Side-chain swaps in a nanobody against a Tex-like protein

The target was a Tex-like protein domain-containing protein, or possibly one domain of it: MDIIKILQEELGIRRGQVETTIKLIDEGNTIPFIARYRKEMTGSLDDETLRNFHERLLYLRNLEERKEAIKKNIEEQGKLTKELAKQIEEAKTLVAVEDLYRPYKQKNVPEL

The starting binder was a nanobody (VHH): QVQLQESGGGLVQAGGSLRLSCTTSGFTSSLAILSWFRQAPGEEREFVGRIFRSGSSTRYADSVKGRFTISRDNAKNTFYLQMNSLKTEDTAVYYCAALSRTRADFYWGQGTQVTVSS

The two are predicted to dock like this:
């Protein structure tokens, strides 16, 4: 998943703006601080744009991390097929990822 | 689960105006970003502009700033692209797109042709 390209298209901003904003967030700067004190570095992104950026970054990273985690778990069970790996990679939502994982996760206590 | 349909495309003379509409249906309450893109033959799809469903922030490509305006009517599940001072280089298929907060990619419309004649 190319998170940088996704954020470019979703927010209509340049790649350099995406890269700089990710760096500032990862360095621990809060969204209000970036909006107020790092405006020149982001190319003048407003508060609402920065809040949407942060929420999307977290969601997309979580989605990517969850896909990798469940593929690793299924592979450790010896059950990761090429088709299942493709289905996991193509999933667009966390719900879809968890639905694909459900048959492989319930060893002792069933979940719905 | 979300469907988008563009309307309002057509032929228009340079300097003229045209308004495109995009009607959304399905689970539209989850939509957060409403966008327009365009694609001319042999070119990559180009960002045109976007508005948040809240309506408080807009952003436009430099090539259309001051000429195009995005607006939305959430009660009608519709958003618009008002195109003024059209130029021949604005000729393209225009796509509406919408983003859900819990999905990794856009939902896309089918596209509507806009042709600007000199």
């Amino acid at each position: 998943m190319d998170i940088i390209k996704i954020l470019q298209e979703e927010l209509g901003i340049r790649r350099g703006q995406v890269e700089t904003t990710i760096k500032l967030i990862d360095e621990g700067n809060t969204i209000p601080f970036i909006a107020r004190y790092r405006k020149e570095m982001t190319g003048s992104l407003d508060d609402e744009t920065l809040r949407n950026f942060h929420e999307r970054l977290l969601y997309l990273r979580n989605l990517e991390e969850r896909k990798e985690a469940i593929k690793k778990n299924i592979e450790e069970q010896g059950k990761l097929t090429k088709e299942l790996a493709k289905q996991i990679e193509e999933a667009k939502t966390l719900v879809a990822v968890e639905d694909l994982y459900r048959p492989y996760k319930q060893k002792n206590v069933p979940e719905l | 689960q979300v469907q988008l349909q563009e309307s309002g495309g057509g032929l228009v003379q340079a300097g003229g105006s045209l308004r495109l509409s995009c009607t959304t249906s399905g689970f539209t309450s989850s939509l957060a970003i409403l966008s327009w893109f365009r694609q001319a033959p042999g070119e990559e799809r180009e960002f045109v502009g976007r508005i948040f469903r809240s309506g408080s922030s807009t952003r436009y490509a430099d090539s259309v700033k001051g000429r195009f305006t995005i607006s939305r009517d959430n009660a009608k599940n519709t958003f618009y692209l008002q195109m003024n001072s059209l130029k021949t280089e604005d000729t393209a298929v225009y796509y509406c797109a919408a983003l859900s907060r819990t999905r990794a990619d856009f939902y896309w419309g089918q596209g509507t042709q806009v042709t600007v004649s000199s």

Residues are numbered sequentially along each chain, not by an antibody scheme. All structures and binding outcomes here were computed, not measured.

The site was mostly helical and rich in charged residues. The binder's CDR2 loop lay against the target's Asp46, Glu48 and Thr49 and reached across to Leu11, Gly12 and Ile13. CDR3 ran past the target's Arg56 and Tyr59 to a loop carrying Lys92 and Thr93, while hydrophobic binder side chains covered the target's Glu9 and Glu10. Each candidate was made from the best design so far, called the template, and compared with it.

S100K with A104M yielded a binder predicted to grip the target far less firmly than the template. In CDR3, Ser100 had only grazed the target's Arg56, while Ala104 had rested against the target's Lys92, their backbones joined by a hydrogen bond. The candidate could not be placed reliably on the target. Lysine may have been repelled by the nearby arginine, or methionine may have been too long for such a close approach of backbones.

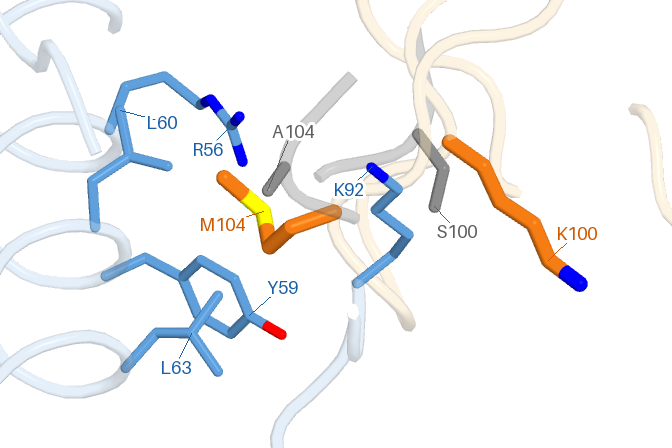
S100K and A104M are overlaid on the template's pose, with old side chains in gray, new ones in orange, and target Arg56, Tyr59, Leu60, Leu63 and Lys92 in blue. Only one of the repeated predictions is pictured each time, with dashes for its possible hydrogen bonds; the text counts only contacts that most of the models share.

The binder was next changed by S56K and S57K in CDR2, and what followed was a large impairment of predicted binding. Ser56 had hydrogen-bonded to the target's Glu48, and Ser57 to its Asp46. Lysines might seem natural partners for these acids, yet no dependable arrangement of the complex emerged. Short hydroxyl side chains probably fitted where long, flexible ones could not, whatever their charge.

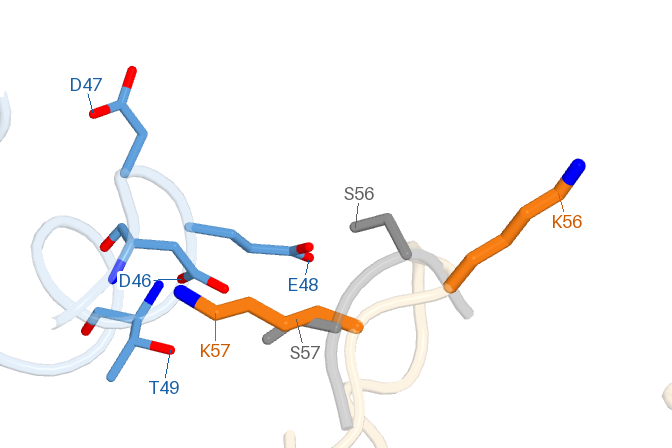
S56K and S57K are overlaid on the template's pose beside target Asp46, Asp47, Glu48 and Thr49.

Owing to D105R and F106W in CDR3, the modelled complex weakened greatly. Asp105 had formed a salt bridge with the target's Lys92, and Phe106 had lain against its Glu9 and Glu10. The new contacts were uncertain, but arginine would turn that attraction into repulsion, and tryptophan would need more room than phenylalanine. Either could have caused the loss.

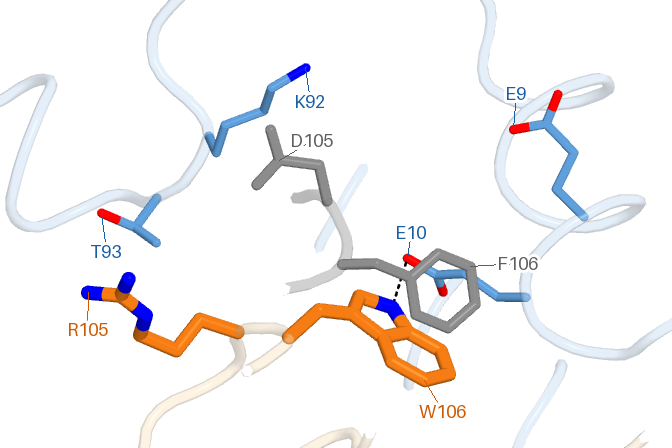
D105R and F106W are shown with target Glu9, Glu10, Lys92 and Thr93.

Computed against the template, I33Y with F52H was strongly negative for binding. Ile33 in CDR1 had touched the target's Glu10, and Phe52 in CDR2 had nestled among its Leu11, Glu48, Thr49 and Asn52. The candidate had no well-defined position. Histidine, smaller and more polar, may have filled the phenylalanine's place poorly, although the added bulk of tyrosine could also have mattered.

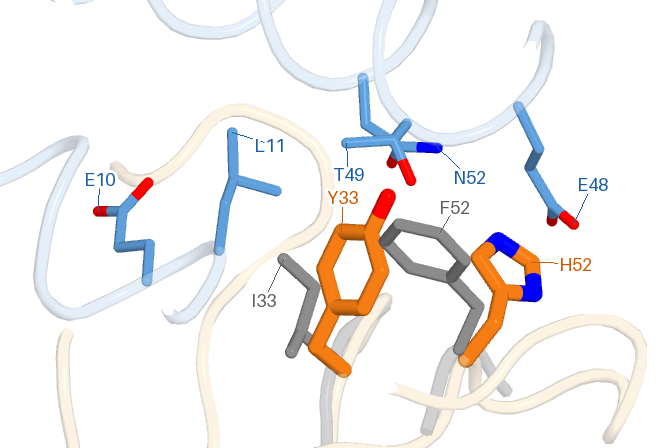
I33Y and F52H are overlaid on the template's pose among target Glu10, Leu11, Glu48, Thr49 and Asn52.

Following I33N and F52I, at the same two positions, the complex showed severely impaired binding in the prediction. Again the binder could not be located with confidence. Isoleucine kept position 52 hydrophobic but lacked the broad, flat ring, and asparagine made position 33 polar. Both plausibly eroded the packing around the target's Glu10 and Leu11.

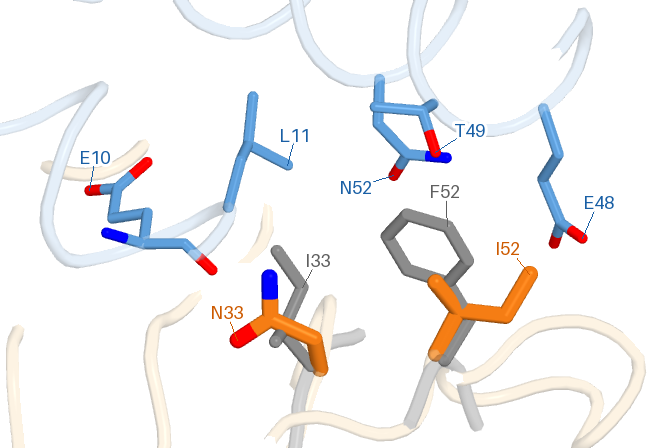
I33N and F52I are overlaid on the template's pose near target Glu10, Leu11, Glu48, Thr49 and Asn52.

S54N with S57H gave a binder expected to hold the target far less firmly. These CDR2 serines had hydrogen-bonded to the target's Glu48 and Asp46, respectively. Asparagine and histidine can also donate hydrogen bonds, but the candidate found no convincing fit, which suggested that size and geometry mattered here as well as polarity.

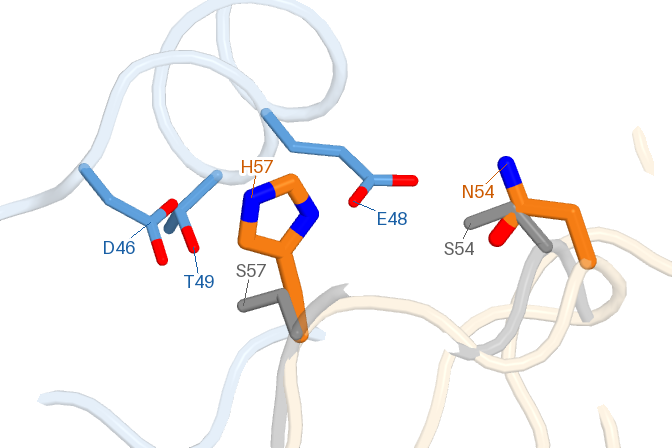
S54N and S57H are overlaid on the template's pose next to target Asp46, Glu48 and Thr49.

The swaps S57D and T102L came next, and predicted binding fell steeply. In CDR3, Leu102 kept the hydrogen bond that threonine had made to the target's Tyr59, a bond that used the binder's backbone. In CDR2, Asp57 gave up serine's hydrogen bond and set a negative charge beside the target's Asp46 and Glu48. Repulsion there was the likelier cause, though the swaps were not tested apart.

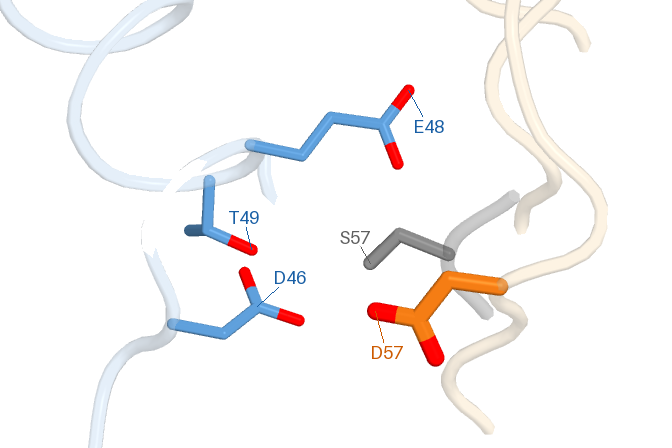
S57D is shown with target Asp46, Glu48 and Thr49.

With I33W and R103Y, the modelled complex weakened. The binder's Trp33 reached further than isoleucine, bonding to the backbone of the target's Glu10 and touching its Leu11, Asn52 and Arg56, and new hydrogen bonds appeared elsewhere. However, the binder's Arg50 lost its bonds to the target's Leu11 backbone and Thr49. In CDR3, Arg103 had bonded through its backbone to the target's Arg56 and lain along its Lys92 and Thr93, whereas tyrosine merely brushed Thr93. The new contacts apparently did not repay those lost.

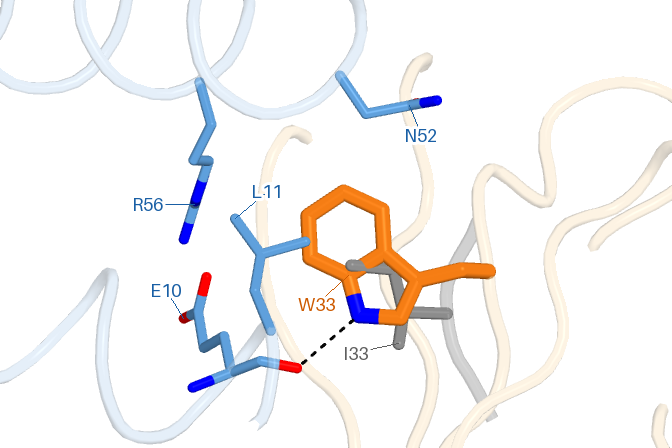
I33W is shown among target Glu10, Leu11, Asn52 and Arg56.

Set against the template, T102R with F106V had a strongly negative computed outcome. In CDR3, Thr102 had made its backbone bond to the target's Tyr59, and Phe106 had covered the target's Glu9 and Glu10. No trustworthy structure showed what replaced these contacts. Valine may have been too short to cover the glutamates, and arginine may have been unwelcome near the basic part of the site.

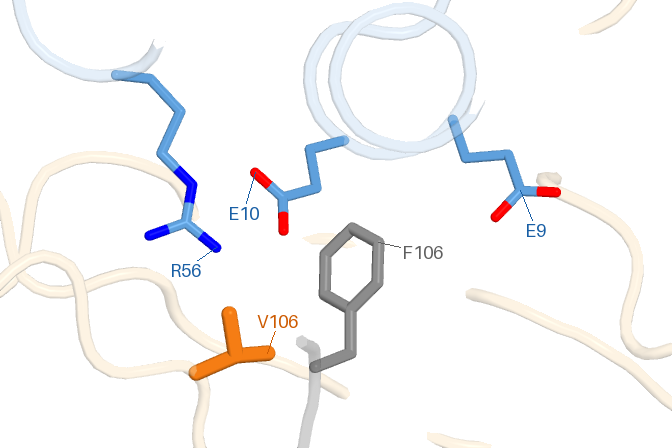
F106V is shown with target Glu9, Glu10 and Arg56.

After S54K and R101E, the complex showed impaired predicted binding. The binder's Ser54 had hydrogen-bonded to the target's Glu48, and the backbone of binder Arg101 to the target's Arg56. Neither replacement kept a lasting contact. The binder's Arg103 also lost its backbone bond to that arginine, although its Ser56 gained one to target Glu48. A glutamate near the target's Glu55 may have unsettled CDR3, since a side chain can disturb even bonds made by the backbone.

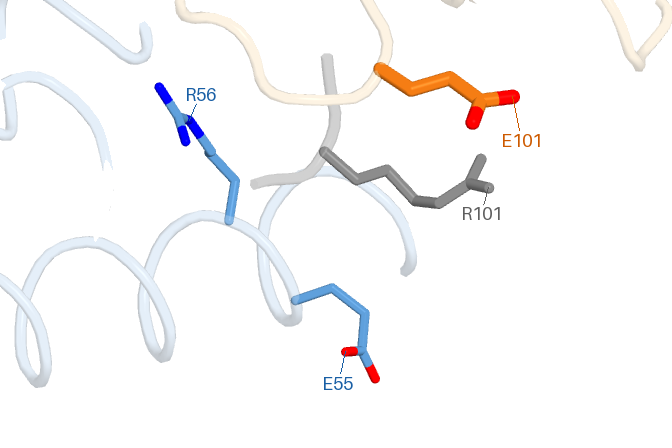
R101E is shown beside target Glu55 and Arg56.

I33A with S56N produced a binder predicted to grip far less firmly. Alanine removed most of the side chain that had leaned on the target's Glu10, and asparagine replaced the hydroxyl that had bonded to its Glu48. With the candidate's placement unresolved, lost packing and a misfitting polar group both remained possible explanations.

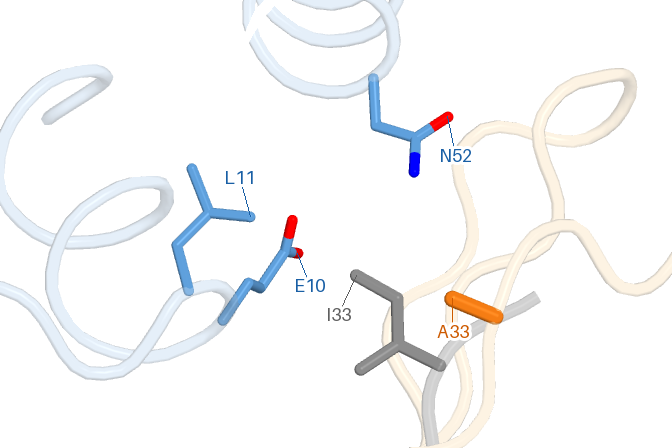
I33A is shown with target Glu10, Leu11 and Asn52.

The binder was then changed by R59Y and T102I, and what followed was an enhancement of predicted binding. In CDR2, Arg59 had bonded to the target's Gly12 backbone and Gln17 but sat near the like charge of its Arg14. Tyrosine gave up the Gly12 bond, kept one to Gln17, and added the target's Leu45 to its packing against Gly12 and Ile13. In CDR3, Ile102 lost the backbone bond to the target's Tyr59, while the binder's Arg101 gained a salt bridge to target Glu10 and a hydrogen bond to target Asn52. Either relief of repulsion or the rearranged CDR3 contacts might have helped. This candidate became the template.

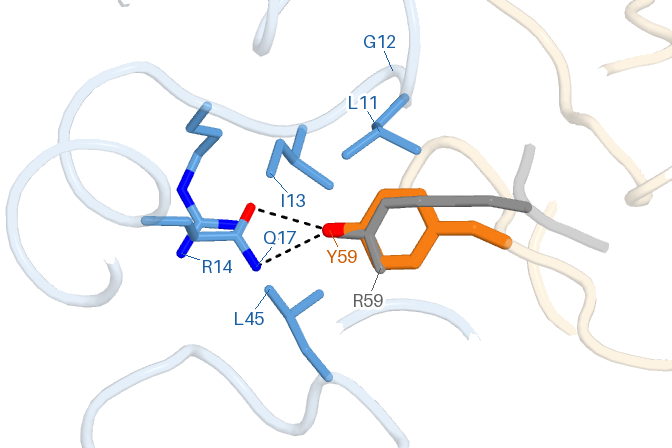
R59Y is shown with target Leu11, Gly12, Ile13, Arg14, Gln17 and Leu45.

Owing to S57K and D105Q, the modelled complex weakened sharply. In the new template, the binder's Ser57 had hydrogen-bonded to the target's Asp46 and Thr49 and, through its backbone, to Glu48. The binder's Asp105 had still paired with the target's Lys92. The candidate had no reliable bound structure, but lysine probably disrupted the serine's compact network, and neutral glutamine could not form a salt bridge.

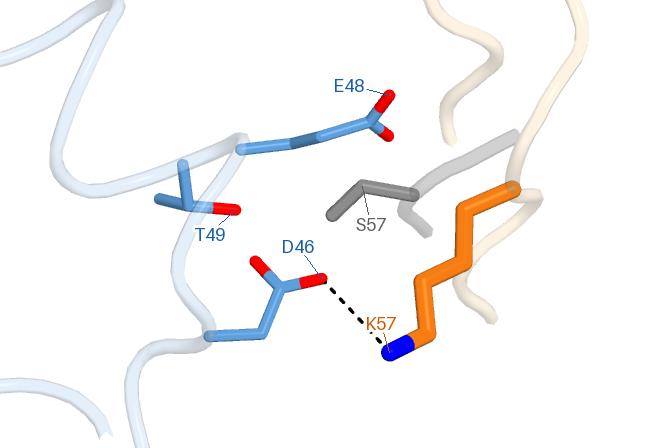
S57K is shown next to target Asp46, Glu48 and Thr49.

Computed against the template, R103Y with D105P was heavily negative for binding. At binder position 103, a glancing contact with the target's Lys92 became an equally faint one with its Thr93. The binder's Pro105 touched Lys92 but could not pair with its charge as aspartate had. The missing salt bridge, or proline's restriction of the CDR3 backbone, could explain the drop, though the tyrosine may have shared in it.

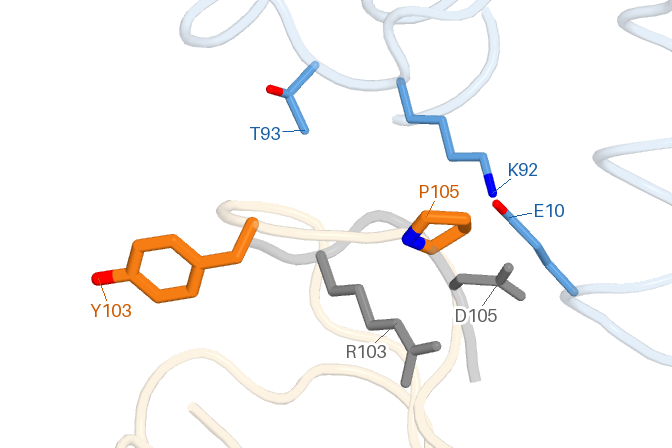
R103Y and D105P are shown with target Glu10, Lys92 and Thr93.

Following L99V and I102T in CDR3, the complex showed improved predicted binding. Val99 rested on the target's Glu10 as leucine had, and the restored Thr102 regained its backbone bond to the target's Tyr59. The backbones of binder Ser100 and Arg101 both gained bonds to the target's Arg56. In exchange, Arg101 lost its salt bridge to target Glu10, and the binder's own Tyr59 let go of target Gln17 and Leu45. The shorter valine, the threonine or both may have let the loop settle better against the helix. Both swaps were carried forward.

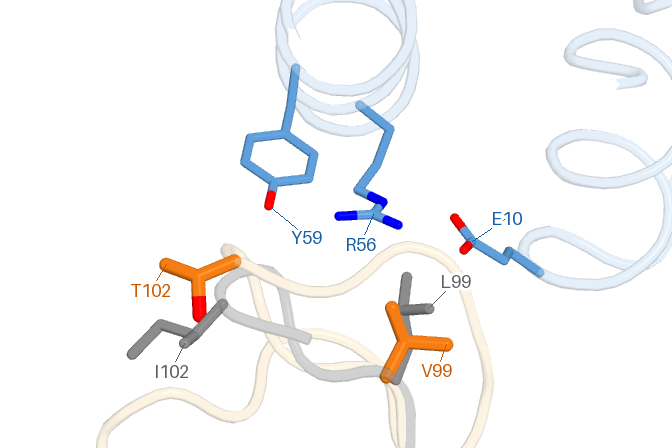
L99V and I102T are shown near target Glu10, Arg56 and Tyr59, with the earlier binder overlaid on the candidate's pose.

A32L with Y59R yielded a binder predicted to grip more firmly than that template. In CDR1, Ala32 had made no lasting contact, whereas the longer leucine reached the target's Arg56, whose side chain offers a hydrocarbon stem as well as a charge. The binder's restored Arg59 bonded again to the target's Gly12 backbone and Gln17, despite the nearby target Arg14. The binder's Arg101 also gained a salt bridge to the target's Glu55. Added packing and recovered bonds may both have contributed, and both swaps were kept.

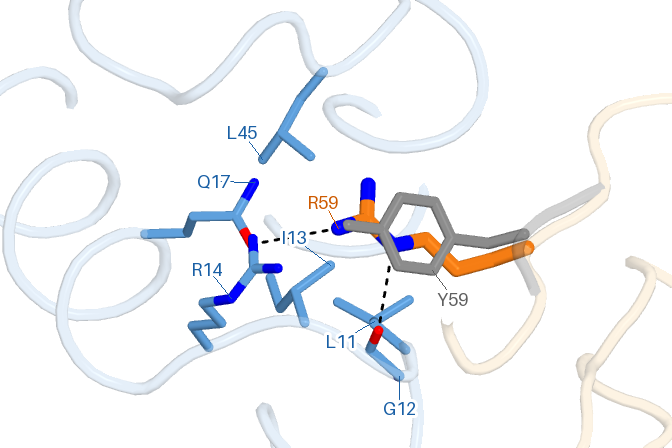
Y59R is shown with target Leu11, Gly12, Ile13, Arg14, Gln17 and Leu45.

That candidate was the best overall and was predicted to bind far better than the start: QVQLQESGGGLVQAGGSLRLSCTTSGFTSSLLILSWFRQAPGEEREFVGRIFRSGSSTRYADSVKGRFTISRDNAKNTFYLQMNSLKTEDTAVYYCAAVSRTRADFYWGQGTQVTVSS

Its interface was modelled with confidence. Because binder positions 59 and 102 had returned to their original residues, the net gain came from A32L and L99V together.

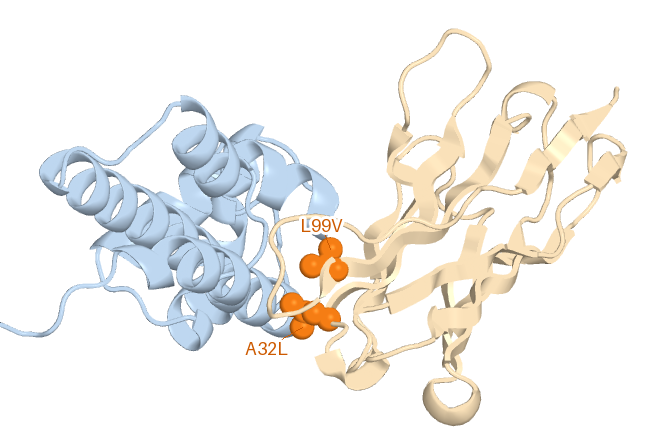
The whole final complex is shown with the target in pale blue, the binder in pale orange, and the side chains from A32L and L99V as orange spheres.

Against this target, the predictions favored a CDR2 with small, neutral serines at 54, 56 and especially 57, near the target's Asp46 and Glu48. Beside them, they favored aromatic Phe52 for packing and Arg50 for bonds to the target's Leu11 and Thr49. Binder position 59 accepted arginine or tyrosine, both able to lie along the target's Gly12 and Ile13, with arginine in the best design. Hydrophobic Ile33, Val99 and Phe106 covered the target's Glu10, and the binder's Leu32 reached the target's Arg56.

In CDR3, the favored design bonded largely through its backbone, from Ser100 to Ala104, to the target's Arg56, Tyr59 and Lys92. It kept positive Arg101 near the target's Glu55 and negative Asp105 near the target's Lys92, although that last pair touched without a salt bridge in the final model. The predictions argued against large or charged replacements for the CDR2 serines, loss of the phenylalanines at 52 and 106, replacing Ile33 or Arg103, enlarging 100 and 104, and reversing the charge at 101 or 105. Since every candidate carried two swaps, each preference at a single position remains an inference.